Scientist: The target is a DUF4326 domain-containing protein from an uncultured Flavobacterium species.

Target sequence: MAENFQQELDIIKENKSLYGHLVKNKYRDGNDGIYIGRGSKWGNQWTHLAHTTAPYVVNSREEAVVMHRRNLIKMIRNNEIKLSDLAELADKTLICFCSPDFCHGHTLSAAAHWAKLELQKQGR

Starting minibinder: QRKKEELKEVLKMLEKRYETYLKNPEEFKEVVNKYKKLIFELIKAIKDEKLRNKLLIELDNILEFVDSKGFKRESDVKVALEKLISIIKDILSA

The two are predicted to dock like this:
Amino acid sequence: MAENFQQELDIIKENKSLYGHLVKNKYRDGNDGIYIGRGSKWGNQWTHLAHTTAPYVVNSREEAVVMHRRNLIKMIRNNEIKLSDLAELADKTLICFCSPDFCHGHTLSAAAHWAKLELQKQGR
Amino acid sequence: QRKKEELKEVLKMLEKRYETYLKNPEEFKEVVNKYKKLIFELIKAIKDEKLRNKLLIELDNILEFVDSKGFKRESDVKVALEKLISIIKDILSA
């Protein structure tokens, strides 16, 4: 049975607990890290906000981060993203505008850590 | 042209009420939400693609920051308000 929306959201919130110290807000914490906001390759394409550059509009912040996570998982499964590129984010400071709220940065940090370990298992 | 005149009045209001907004984050959020469509439309009309794209991204960033549940502190409003004023000035100079 596929994960339901609430289960997916709970996973993102747990990742915030585990990796939140790595996700910083440019306007509060400065920009010393890897930028993951709009205009970067890591930007979230889903938003609940009107009048932005994001191509996909959803009804809530919760929905936007869940859709981002679903797409990231699909990209990994379909080899649409290099695991080495994703792994480069592991344990790095990631810069966005949403901290201390949960966001796509928490998903990215968790996925990057996983990718790093996965590459190590494969001897890559 | 009439939208640019409206934006000039918004700029005057933001500068006049600067200290009020610093102390009232929710009031600032309301102003951003009220004028975000006007600002967005005027940025989209800028012919210089490089400037247009820069300002669209900066508006995205302000909207995300202002919408966050952590947007509460006077320092948060100061940063967002100064960035918004900067965007508006760039629009009016374009």

Colleague: All structures and binding effects here are computed predictions, not measurements.

Scientist: What does F40I, in the binder's second helix, do?

Colleague: Predicted affinity falls. Phe40 rests against the target's His51, which isoleucine hardly reaches, and the binder's Lys36 and Lys37 lose that histidine too. A shorter side chain branching near the backbone may fit poorly here. The starting design remains the parent.

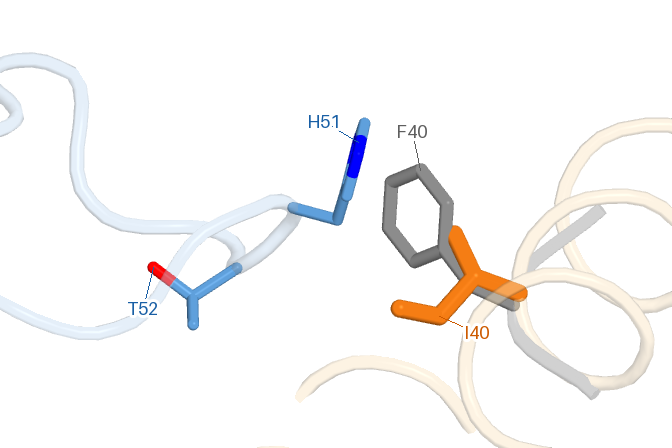
F40I near the target's His51 and Thr52, with the old side chain gray, the new one orange and target residues blue. Here and below, any dashes link polar atoms that lie close in one sampled model; only those that persist from model to model count as bonds in the text.

Scientist: And F40L+L59K+D76A+K83E?

Colleague: Predicted affinity rises, making this the parent. Leu40 keeps contact with the target's His51, while Lys59, in the third helix, hydrogen-bonds to the His51 backbone, something leucine's side chain cannot do. In the fourth helix, Ala76 trades a salt bridge with the target's Arg28 for packing against Tyr27 and Arg28. Glu83 hydrogen-bonds to that tyrosine, which lysine only grazed, and pairs with the target's Lys26. No single replacement can take the credit.

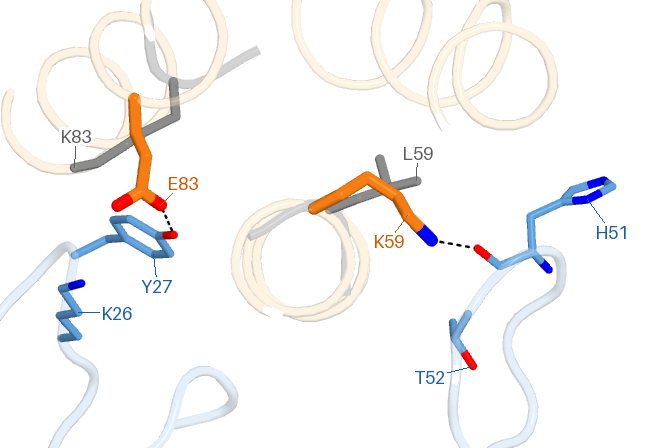
K83E and L59K with the target's Lys26, Tyr27, His51 and Thr52.

Scientist: How about G70E+A76M+E83K?

Colleague: Predicted affinity falls sharply, so the parent stays. In the binder's loop, Gly70 had a backbone hydrogen bond to the target's Arg28; glutamate lies against Pro100 instead. Met76 finds no lasting contact, and Lys83 gives up the bonds to the target's Lys26 and Tyr27. The grip on this patch seems to weaken, though the blame can't be divided.

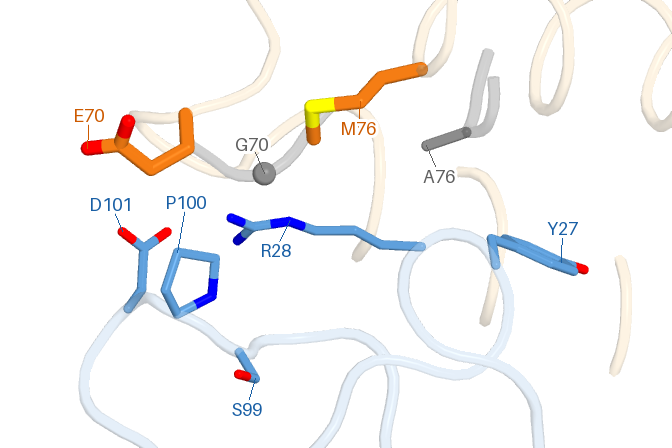
G70E and A76M with the target's Tyr27, Arg28, Ser99, Pro100 and Asp101.

Scientist: What comes of V79K, in the fourth helix?

Colleague: It raises predicted affinity and is carried forward. Like valine, lysine packs against the target's Tyr27, probably through its long hydrocarbon stem. Elsewhere, the binder's Ile57 meets the target's Arg38, Asn61 hydrogen-bonds to Tyr35, and Ile62 reaches Tyr27, although Glu83 loses its salt bridge. The benefit may come from the binder settling differently.

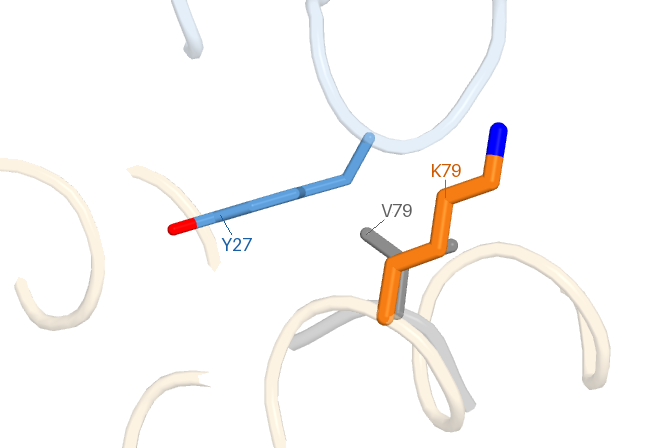
V79K beside the target's Tyr27.

Scientist: What happens with R73P, in the loop before that helix?

Colleague: Predicted affinity rises, and Pro73 joins the parent. Arg73 held a positive charge close to the target's Arg28, whereas proline packs against that residue. Relieving the repulsion, and perhaps stiffening the loop, seems to outweigh losses elsewhere, including the hydrogen bond to the target's Tyr35.

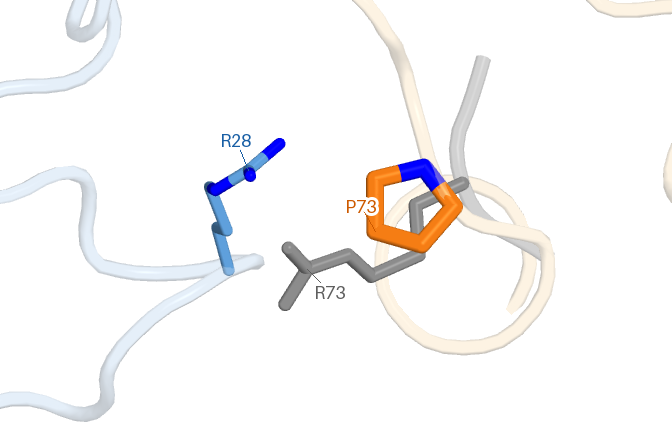
R73P beside the target's Arg28.

Scientist: And A76D, which restores the starting residue?

Colleague: There is a large fall in predicted affinity, so alanine stays. It tucks against the target's Tyr27 and Arg28, while aspartate now makes no stable contact, despite its salt bridge in the starting design. The binder's Pro73 also leaves Arg28. Since methionine lost contact too, this spot appears to suit a small nonpolar residue.

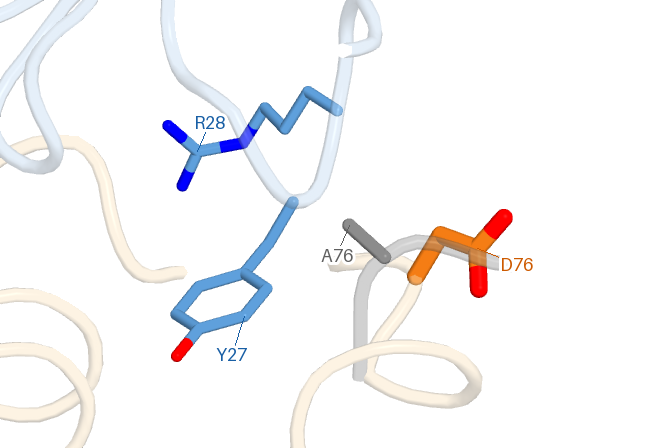
A76D with the target's Tyr27 and Arg28.

Scientist: What about I62R, in the third helix?

Colleague: Predicted affinity falls steeply, and the parent is kept. Ile62 packs against the target's Tyr27. With arginine, the binder can't be placed reliably, so its contacts are unknown. A long, charged side chain might disrupt a hydrophobic spot, but that is conjecture.

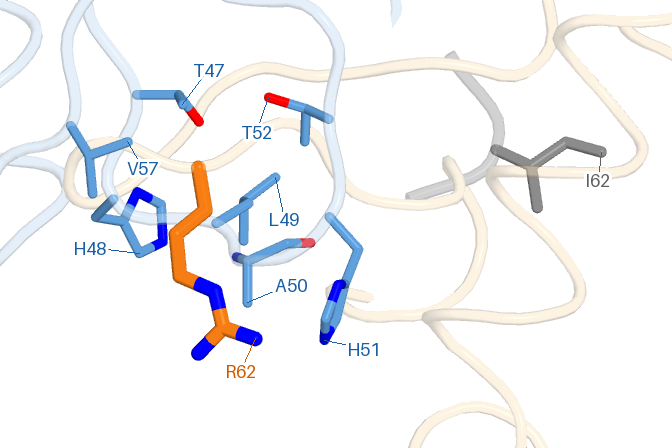
I62R laid onto the parent's pose, with the target's Thr47 through Thr52 and Val57.

Scientist: How does L56Y fare, earlier in that helix?

Colleague: Predicted affinity holds about steady, and Leu56 stays. Both side chains lean on the target's Thr53, and tyrosine's ring and hydroxyl find no further partner.

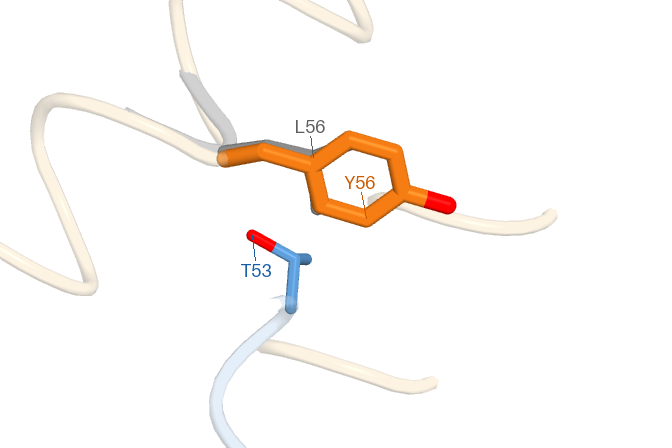
L56Y beside the target's Thr53.

Scientist: And I57H, next door?

Colleague: Predicted affinity is essentially unchanged. Histidine keeps isoleucine's contact with the target's Arg38 and adds Gly39, and the binder's Asn61 regains its bond to Tyr35. Those additions bring no clear benefit, so the parent keeps Ile57.

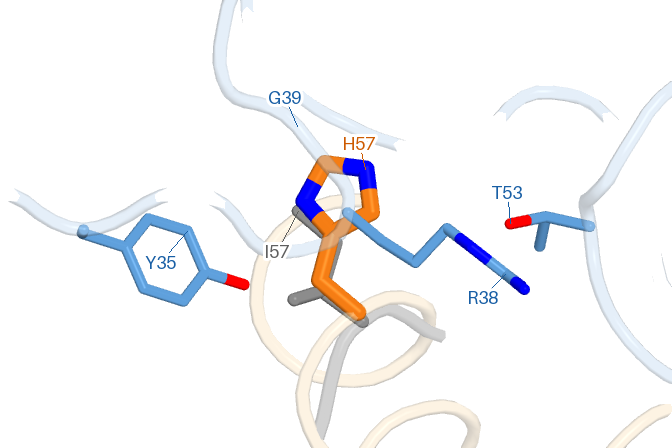
I57H with the target's Tyr35, Arg38, Gly39 and Thr53.

Scientist: What does E64M do, further along the helix?

Colleague: It makes predicted affinity fall a long way, and is dropped. Glu64 forms a salt bridge with the target's Arg61 and packs against Phe97 and Cys98. Methionine touches Arg38 and Phe97 but has no charge to offer either arginine, which probably matters. The binder's Phe65 and Ser68 also lose contact with the target's Asn25 and Cys98, respectively.

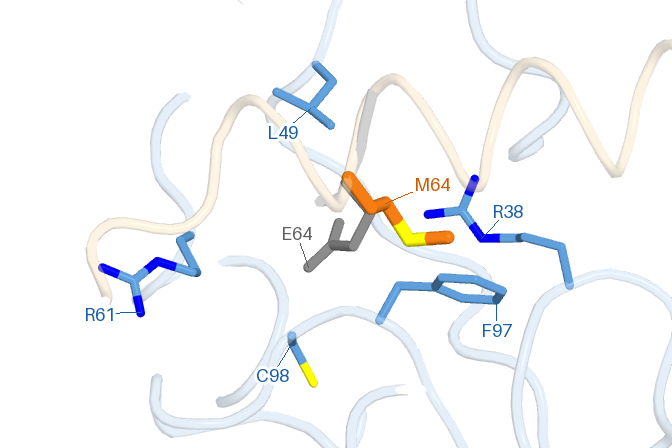
E64M with the target's Arg38, Leu49, Arg61, Phe97 and Cys98.

Scientist: And D90K, near the end of the fourth helix?

Colleague: Predicted affinity hardly moves, leaving the parent as it is. Neither residue engages the target, which likely explains why reversing the charge matters so little.

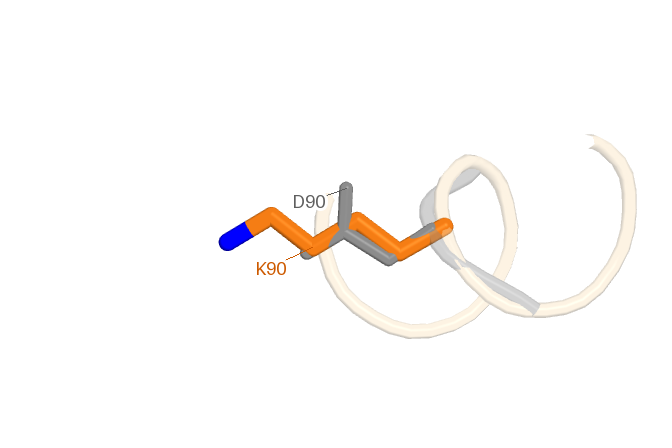
D90K, with no target residue close enough to be drawn.

Scientist: What follows from K59F?

Colleague: A marked fall in predicted affinity, so Lys59 stays. Phenylalanine cannot donate lysine's hydrogen bond to the backbone of the target's His51, and makes no lasting contact of its own. The binder's Lys36 and Lys37 also come off His51, and Asp60 loses its salt bridge to the target's Arg38. The lysine appears to help hold this whole region in place.

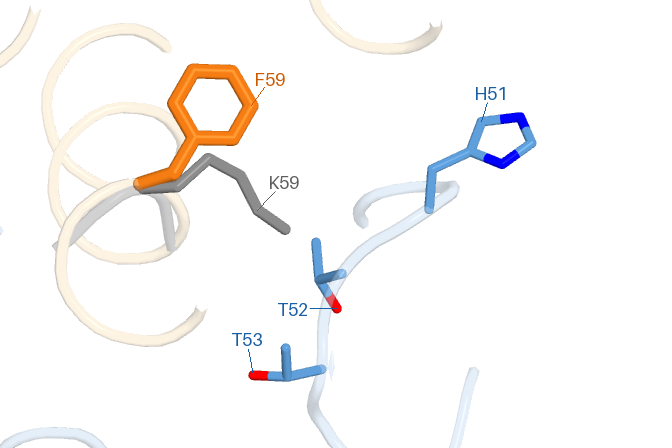
K59F with the target's His51, Thr52 and Thr53.

Scientist: How does the round with K37Y+D60S+K69R go?

Colleague: Predicted affinity falls heavily, and none is kept. Tyr37 packs on the target's His51 as lysine did. Ser60 retains aspartate's hydrogen bond to the target's Thr53 backbone, but loses the one to its side chain and the salt bridge with Arg38. In the binder's loop, Arg69 keeps lysine's hold on the target's Asp101 and adds salt bridges to it and Glu62, yet sits near the positive Arg61. The losses at position 60 are a plausible cause, though this round doesn't isolate them.

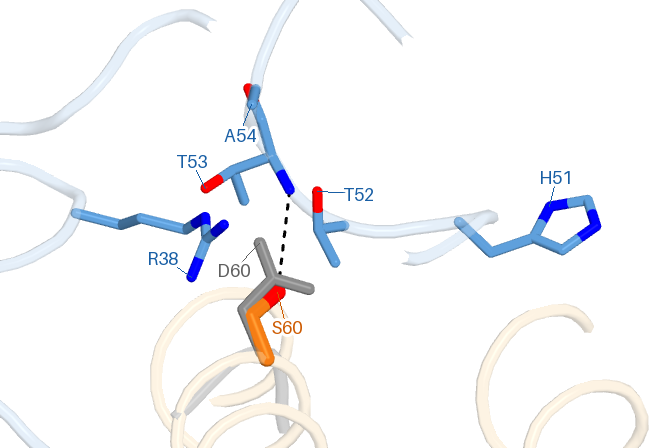
D60S with the target's Arg38 and His51 through Ala54.

Scientist: What about E83Y?

Colleague: Predicted affinity falls substantially, so Glu83 remains. Tyrosine still packs against the target's Tyr27, but glutamate's hydrogen bond to it disappears, and the binder's Phe65 leaves the target's Asn25. Lysine lacked that bond too, suggesting this position needs a good acceptor for the tyrosine's hydroxyl.

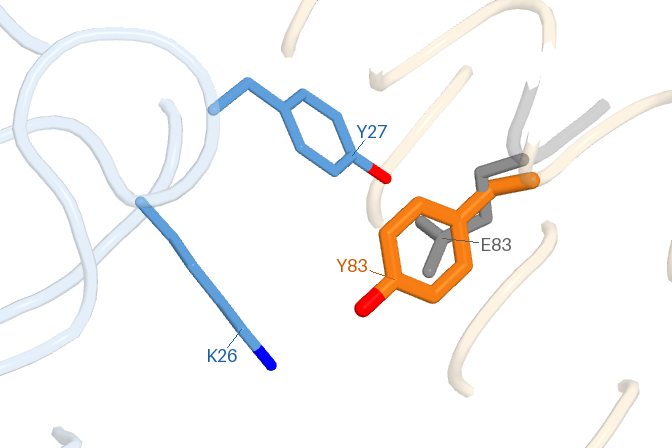
E83Y with the target's Lys26 and Tyr27.

Scientist: And D60G?

Colleague: Again predicted affinity falls far, and the parent stands. Asp60 pairs with the target's Arg38, packs against Thr52 and hydrogen-bonds to Thr53 through both its backbone and side chain. Glycine only brushes Arg38 and His51, and may also loosen the binder's helix. Together with the serine result, this points to the carboxylate as an anchor.

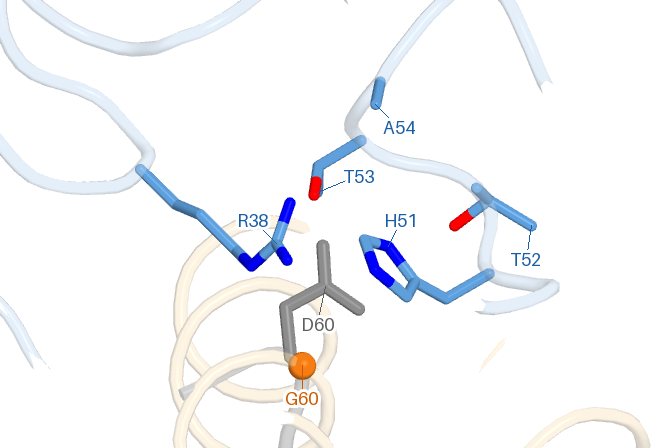
D60G with the target's Arg38 and His51 through Ala54.

Scientist: What does T20D+K36A+K72Q do?

Colleague: Predicted affinity rises, and this becomes the parent. Position 20, in the first helix, has no stable target contact either way, and Ala36 touches the target's His51 as lysine did. In the loop, Lys72 had no regular partner, but Gln72 packs against the target's Arg28 and hydrogen-bonds to it and to the Ser99 backbone. The binder's Ser68 gains a hydrogen bond to the target's Cys98 backbone, while Glu64 loses touch with that cysteine. A neutral amide should suit an arginine neighbour better than lysine does, but the replacements come together, so glutamine's role is an inference.

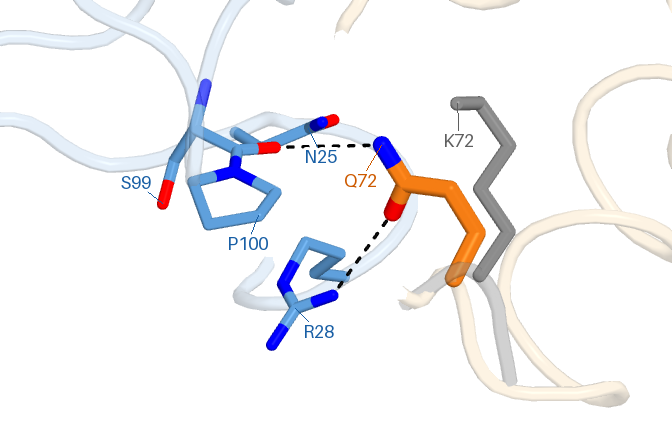
K72Q with the target's Asn25, Arg28, Ser99 and Pro100.

Scientist: Which design comes out best overall?

Colleague: That one, carrying T20D+K36A+F40L+L59K+K72Q+R73P+D76A+V79K+K83E. Its predicted affinity is far above the starting design's, and its interface is modelled with confidence.

Final sequence: QRKKEELKEVLKMLEKRYEDYLKNPEEFKEVVNKYAKLILELIKAIKDEKLRNKLLIEKDNILEFVDSKGFQPESAVKKALEELISIIKDILSA

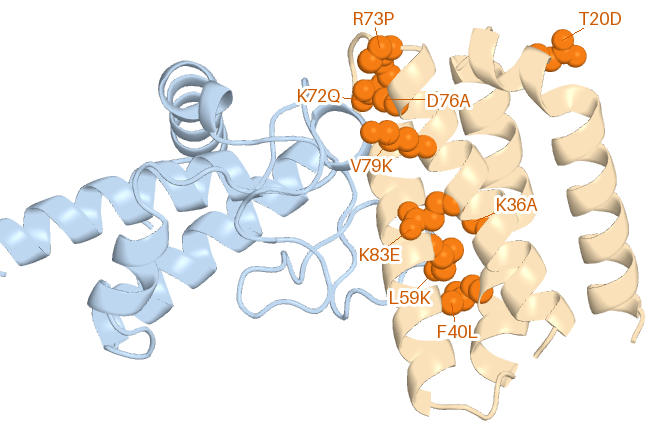
The whole final complex, with the target pale blue, the binder pale orange and side chains that differ from the start as orange spheres.

Scientist: So what does this target want from a binder?

Colleague: Around the target's Tyr27 and Arg28, the predictions favor close packing from the binder's Ile62, Pro73, small Ala76 and Lys79, with Glu83 accepting the tyrosine's hydrogen bond and, less certainly, Gln72 bonding to the arginine.

Along the target's His51 to Thr53, they favor leucine or phenylalanine at binder position 40, a donor such as Lys59 for the His51 backbone, and Asp60 linking Thr53 with Arg38. Binder position 64 favors an acid too: its glutamate pairs with the target's Arg61 or, in the final design, Arg38. Binder positions 56, 57 and 90 tolerate the alternatives tried.

The predictions argue against arginine at binder positions 62 and 73, isoleucine at 40, anything larger than alanine at 76, and trading the polar contacts at 59, 60, 64 or 83 for side chains that can only pack or cannot reach.